Scientist: The starting design is a minibinder against the archaeal CRISPR-associated exonuclease Cas4.

Target: MVLSQKVIFTGTQINYYFVCKTKLWFFSHFIAMESKSDVVKIGKLIHETSYTRKSDRGVIIDDRIGIDFIERNGRIIIHEVKKSNRLEKAHQYQLYYYMYYLKRVKGIDNVAGELNYPKMRKKVYLSLNKDIEMELEKIMKDINRIVSMPYPPPPERKTICRKCSYYDLCWV

Starting binder: QLERLKREAIRFARIHPLLFGLSLEEKRRVLAEFGIADPDELRRRTRATMRALHRAAAEEQAQ

Computed backbone of the complex, before any changes:
């Protein structure tokens, strides 16, 4: 499966797919409904991240994908540092998506990923394979289905809901 | 009706994250920019909108 020009996802959308599909729906409609000028204003106030500054070694690709990387012997290693591995699958698939995007859309071969959990003294090394690419393609199709719904998926109560900024939209 | 309720729900979804971690006084200042008096009004209107949205969605799916 190849990415169509109409279906380009952010890494956050991939992350939220694993965390909460209801949050995915709200977030996706937030970014989809903004005008160009609204996106610029809100992006500067709310979504300023280390990925928007070159001094933090972040790079923004196609205004959608911010990555931090190390180049070593002609190989690009995308890396992320996280406080906790509680959401490790979401972290992994976010990096898998960045690797997939660089490979399939930008034609950059030989890309790897590294997740670093320093407080847990854990590093996870990631590489794409055919099975991961197929899983990503299924995930992207499912994200498109969810985002196309005229209402959010019914929420499921989780321990993280108390800290979610969308709490009052879900638990009425 | 469904499209109007969806737009309102998304409007509230934009506002709620702006308040995360703010004091009550800071929340009041931010909410004033949206014509909302305080966090309790925001909560009431959000919950009412979401209840109406779920009802409208259920009615559309049933038939």
């Amino acid at each position: 499966m190849v990415l169509s020009q109409k279906v380009i996802f952010t890494g956050t959308q991939i992350n939220y797919y694993f965390v909460c599909k209801t949050k995915l729906w709200f977030f996706s409609h937030f970014i989809a409904m903004e005008s160009k000028s609204d996106v610029v204003k809100i992006g500067k106030l709310i979504h300023e991240t280390s990925y928007t500054r070159k001094s933090d070694r972040g790079v923004i690709i196609d205004d959608r994908i911010g990555i931090d990387f190390i180049e070593r012997n002609g190989r690009i290693i995308i890396h992320e540092v996280k406080k906790s591995n509680r959401l490790e699958k979401a972290h992994q698939y976010q990096l898998y998506y960045y690797m997939y995007y660089l490979k399939r859309v930008k034609g950059i071969d030989n890309v790897a990923g590294e997740l670093n959990y320093p407080k847990m003294r854990k590093k996870v090394y990631l590489s794409l394979n055919k099975d991961i690419e197929m899983e990503l393609e299924k995930i992207m199709k499912d994200i498109n289905r969810i985002v196309s719904m005229p209402y959010p998926p019914p929420p499921e109560r989780k321990t993280i809901c108390r800290k979610c900024s969308y709490y009052d939209l879900c638990w009425v | 009706q469904l499209e109007r309720l969806k737009r309102e729900a998304i409007r509230f979804a934009r506002i709620h994250p702006l308040l995360f971690g703010l004091s009550l006084e800071e929340k009041r200042r931010v909410l004033a920019e949206f014509g909302i008096a305080d966090p309790d009004e925001l909560r009431r209107r959000t919950r009412a909108t979401m209840r109406a949205l779920h009802r409208a969605a259920a009615e559309e799916q049933a038939q």

How does it sit?

Colleague: All structures and binding effects here are inferred by computation, not observed. On binder helix 1, I10 lies against target W25, H29 and M33, and A13 against target F26, Y166 and L169. Helix 3 reaches target Y151, D168, L169 and V172.

Scientist: Characterise the variant with I to Q at position 10, R to Y at 14 and R to V at 51.

Colleague: Predicted binding is impaired. Originally, I10 and R14 cover the target helix around H29 and F30, while R51 meets target V172. The variant has no reliable placement, so blaming polar glutamine would be a guess.

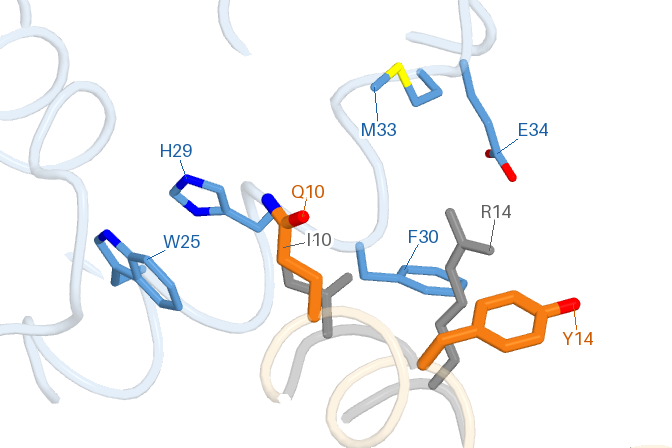
I to Q at position 10 and R to Y at 14 near target W25, H29 and F30, with old side chains gray, new ones orange and target residues blue. Here and below, any dashes link polar atoms that lie close in one sampled model; some don't hold up in repeat predictions, and the text doesn't count them.

Scientist: Do H to R at position 16, P to S at 17 and Q to K at 61 undermine the starting design?

Colleague: Yes, as modelled. Originally, H16 touches target D168 and L169, P17 touches target S165 and Y166, and Q61 hydrogen-bonds to target Y151. The new arrangement is too uncertain to identify a cause.

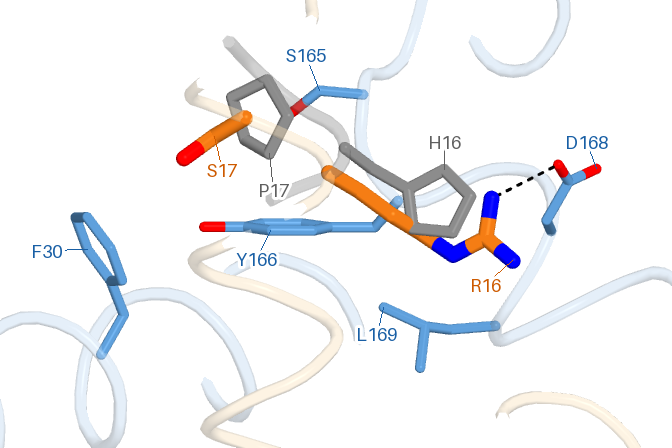
H to R at position 16 and P to S at 17 near target S165, Y166, D168 and L169.

Scientist: Do A to I at position 13, F to Y at 20 and L to F at 53 weaken binding?

Colleague: They are predicted to, and no dependable pose emerges. Binder F20 and L53 only graze the target. Isoleucine might crowd A13's site, but its effect isn't isolated.

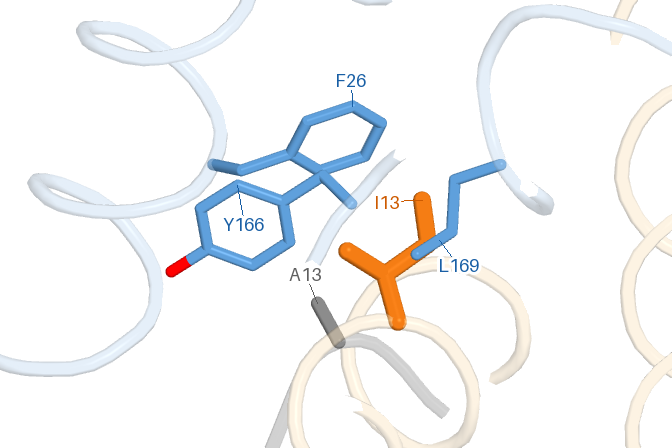
A to I at position 13, overlaid on the earlier pose, beside target F26, Y166 and L169.

Scientist: What about R to K at position 14?

Colleague: Predicted binding is essentially unchanged. Lysine's long chain rests on target F30 as arginine's does, though binder R51 leaves target V172.

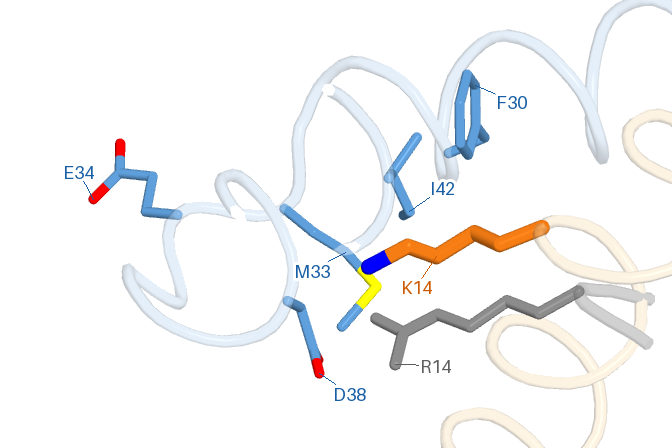
R to K at position 14 near target F30 and M33.

Scientist: Does R to K at position 47 undermine helix 3's hold?

Colleague: No, it keeps pace in the prediction. Lysine still touches target D168 and V172 but loses the salt bridge to D168. Binder R43 forms one instead, perhaps compensating. The start remains the current lead.

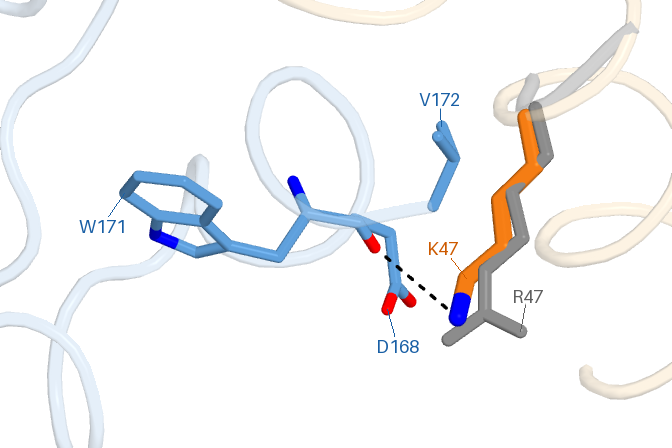
R to K at position 47 near target D168 and V172.

Scientist: Does P to H at position 17 weaken binding?

Colleague: No, it strengthens predicted binding and is carried forward. In helix 1, proline touches target S165 and Y166. Histidine meets target F27, F30 and Y166 and hydrogen-bonds to Y166, so a flat, polar ring seems to suit this aromatic cluster.

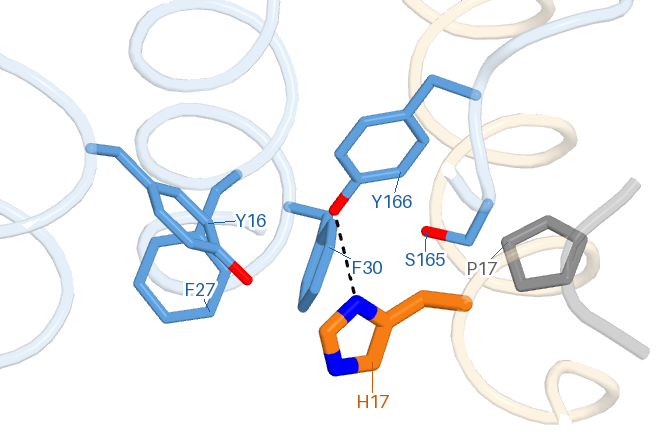
P to H at position 17 near target F27, F30 and Y166.

Scientist: How does A to Y at position 57 fare?

Colleague: Modelled binding improves, making this the current lead. Both side chains reach target Y151 from helix 3, but tyrosine offers more surface. New hydrogen bonds may also help, from binder H54 to target Y151 and binder K6 to the target P150 backbone.

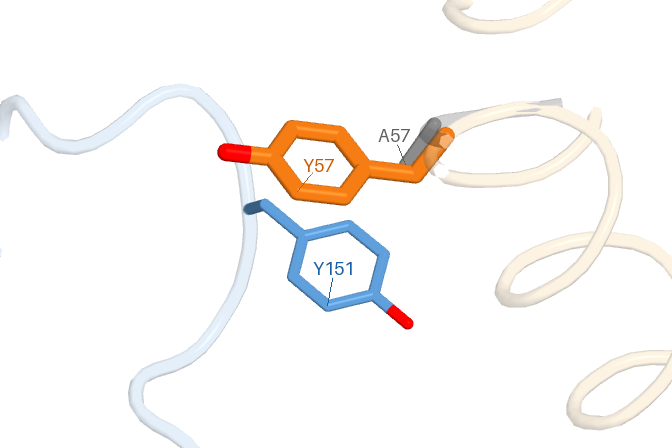
A to Y at position 57 beside target Y151.

Scientist: Does T to L at position 46 undermine the current lead?

Colleague: Yes, predicted binding is far worse. This helix 3 threonine sits against target D168 and L169. Leucine may be too bulky there, though without a trustworthy pose that remains conjecture.

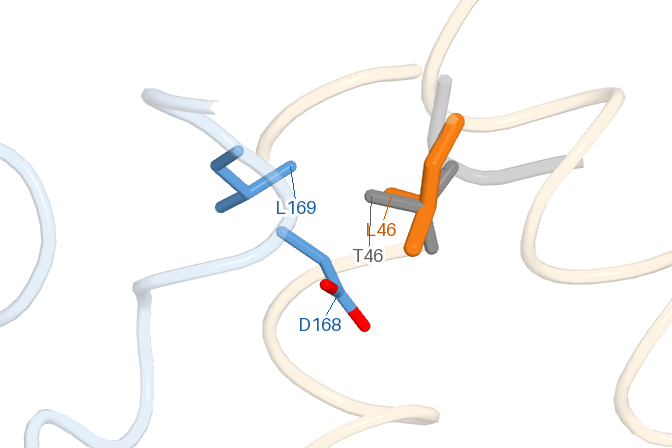
T to L at position 46 near target D168 and L169.

Scientist: Does L to W at position 53 weaken binding?

Colleague: No, computed binding strengthens, and the mutation stays. On helix 3, leucine contacts target Y151, whereas tryptophan spans target W25, Y151 and P152. Its broad ring plausibly covers this nonpolar patch better, even as binder K6 loses its hydrogen bond.

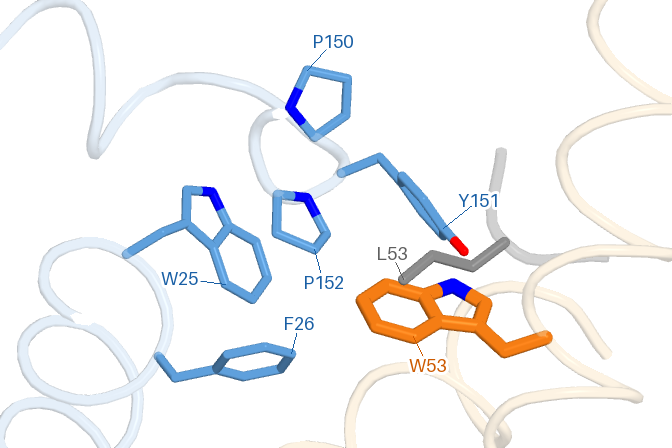
L to W at position 53 near target W25, Y151 and P152.

Scientist: Characterise F to E at position 20, L to V at 22 and E to D at 26.

Colleague: Predicted binding improves, and all three join the current lead. In the binder loop, E20 keeps target S165 but gives up K163 and C164, and V22 releases target I46. Helix 2's D26 has no stable contact. Binder M50 and W53 gain target F26, which may explain the benefit, but no single mutation earns the credit.

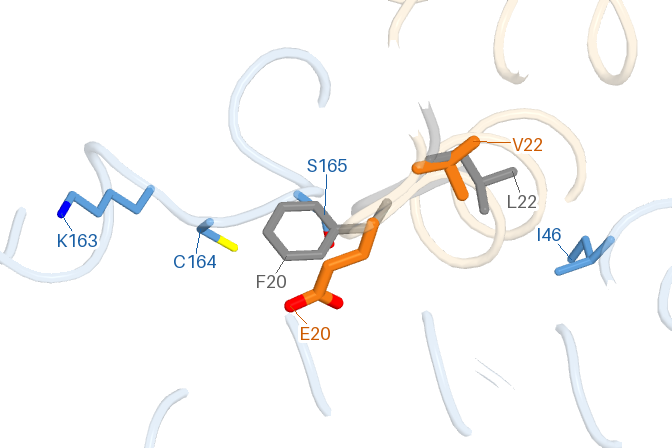
F to E at position 20 and L to V at 22 near target I46, K163, C164 and S165.

Scientist: Do A to Y at position 13, R to W at 14 and H to R at 17 undermine that interface?

Colleague: Yes, according to the prediction. Y13 gains target F27 and F30 but loses L169, and W14 adds target I42. R17 loses target F30 and the hydrogen bond to Y166. Those losses may outweigh the added packing.

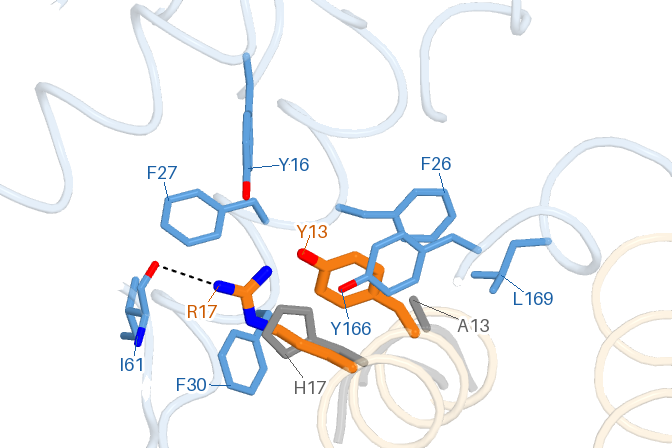
H to R at position 17 and A to Y at 13 near target F26, F27, F30 and Y166.

Scientist: Do K to R at position 6, A to V at 13 and H to Y at 17 weaken binding?

Colleague: Yes, the predicted drop is large. On helix 1, R6 trades target W25 for a hydrogen bond to H29, V13 keeps alanine's partners, and Y17 loses target Y166. Binder W53 also leaves target F26. The individual effects can't be separated.

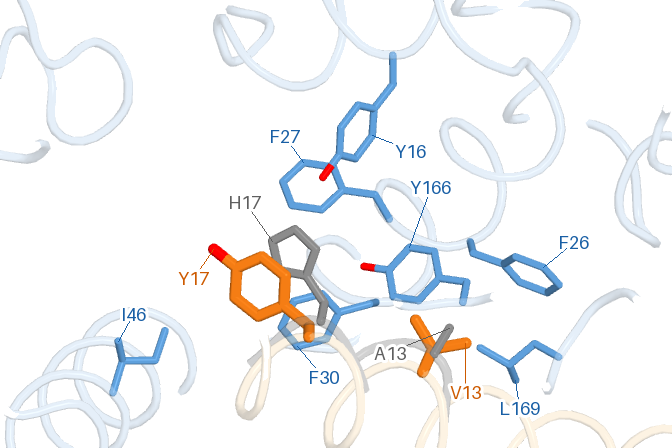
H to Y at position 17 and A to V at 13 near target F26, F27, F30 and Y166.

Scientist: What follows from I to V at position 10, R to P at 14 and D to L at 26?

Colleague: Modelled binding is impaired. The shorter V10 loses target F30 and M33, while P14 still touches F30 but may strain helix 1. L26 gains target I46 and T49, apparently without compensating.

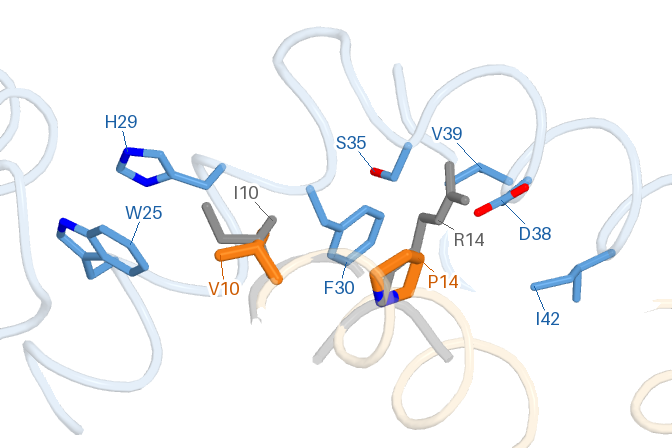
I to V at position 10 and R to P at 14 near target W25, H29, F30 and V39.

Scientist: Does F to Y at position 12 undermine the current lead?

Colleague: No, predicted binding holds level, though the mutation isn't kept. This helix 1 phenylalanine only brushes target L169, and tyrosine makes no lasting contact, so little seems at stake.

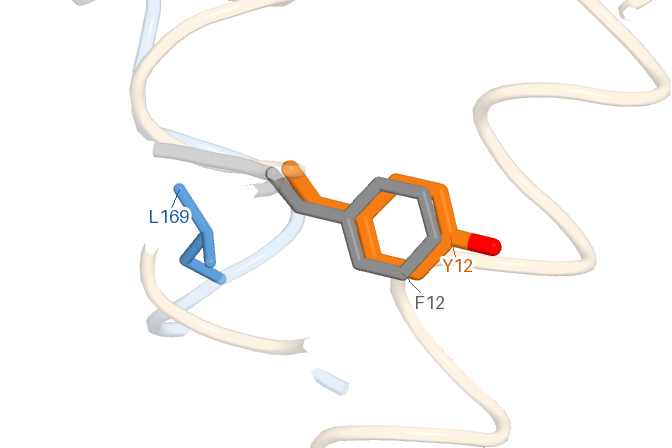
F to Y at position 12 near target L169.

Scientist: Does A to E at position 9 weaken binding?

Colleague: Yes, severely in the prediction. Alanine, on helix 1, lightly touches target F26 and L169. Glutamate finds no steady partner, the binder shifts, and its A13 loses target F26, Y166 and L169. A larger, charged group probably cannot fit against that greasy surface.

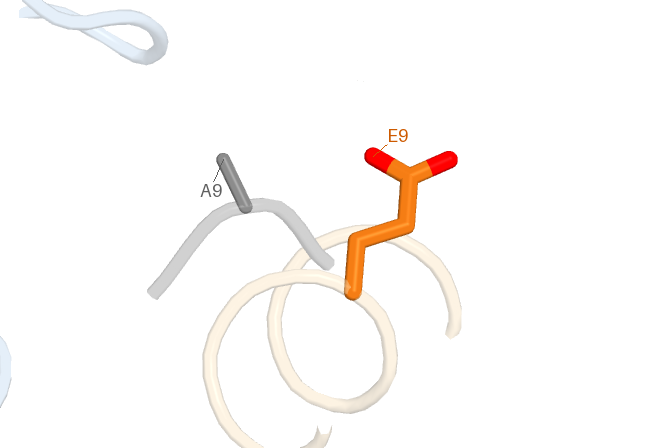
A to E at position 9, with the old binder overlaid on the new pose and no target residue close enough to draw.

Scientist: Characterise H to I at position 17.

Colleague: Computed binding is impaired. Isoleucine still touches target Y166 but cannot hydrogen-bond through its side chain, and it loses target F27 and F30. Hydrophobicity alone seems insufficient here.

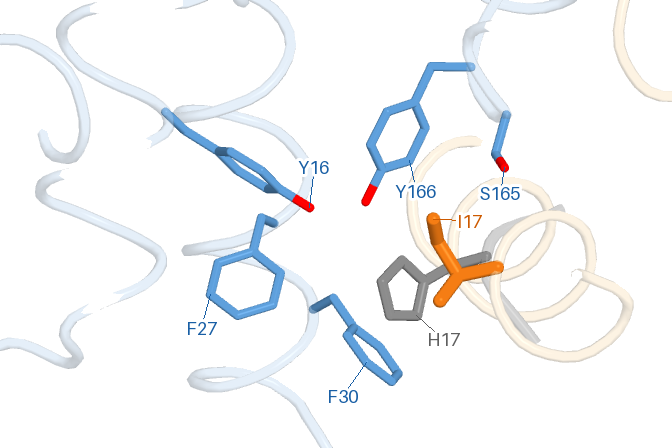
H to I at position 17 near target F27, F30 and Y166.

Scientist: Do R to E at position 14, D to Q at 26 and E to A at 60 undermine anything?

Colleague: No, the variant is predicted to match the current lead, which stays. E14 retains target F30, suggesting that packing matters more than charge there. Binder positions 26 and 60 lack persistent target contacts before and after.

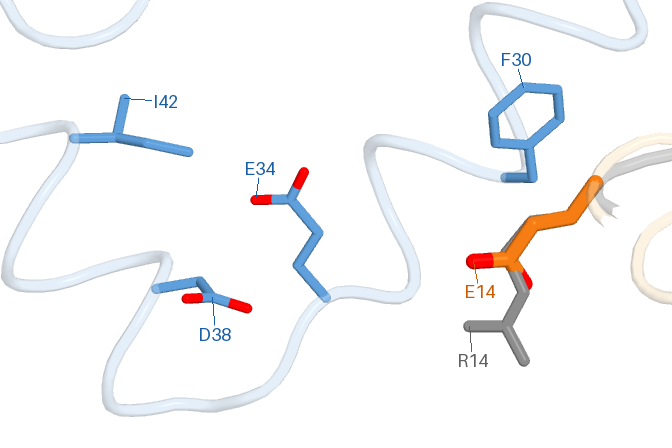
R to E at position 14 near target F30, E34 and D38.

Scientist: Which design is best overall?

Colleague: The one carrying H17, E20, V22, D26, W53 and Y57. Its predicted binding is far better than the start's, with a confidently modelled interface.

Final binder: QLERLKREAIRFARIHHLLEGVSLEDKRRVLAEFGIADPDELRRRTRATMRAWHRAYAEEQAQ

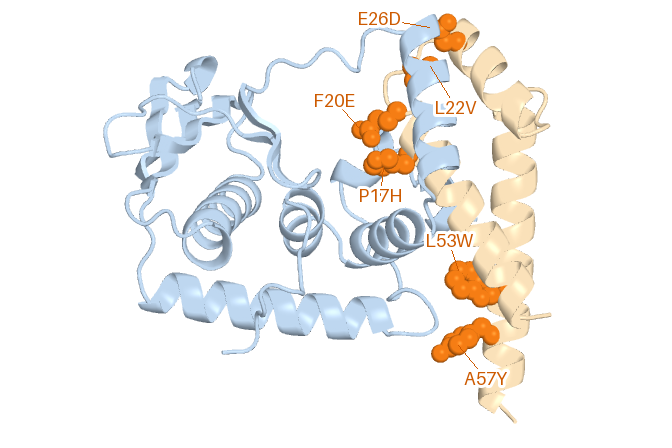
The final complex, with the target pale blue, the binder pale orange and side chains differing from the start as orange spheres.

Scientist: What does this target want from a binder?

Colleague: The predictions favor histidine at binder position 17, packing among target F27, F30 and Y166 and hydrogen-bonding to Y166. They favor large aromatics at 53 and 57 around target Y151. Binder I10, A13 and M50 supply nonpolar packing, while R43 pairs with target D168. Binder E20, V22 and D26 are supported only as a group, and position 14 tolerates long side chains of either charge.

The predictions argue most clearly against glutamate at binder position 9 and leucine at 46, where smaller residues seem to fit, and also against replacing H17. Enlarging A13 or replacing I10 looks risky too, though that evidence comes only from combined mutations.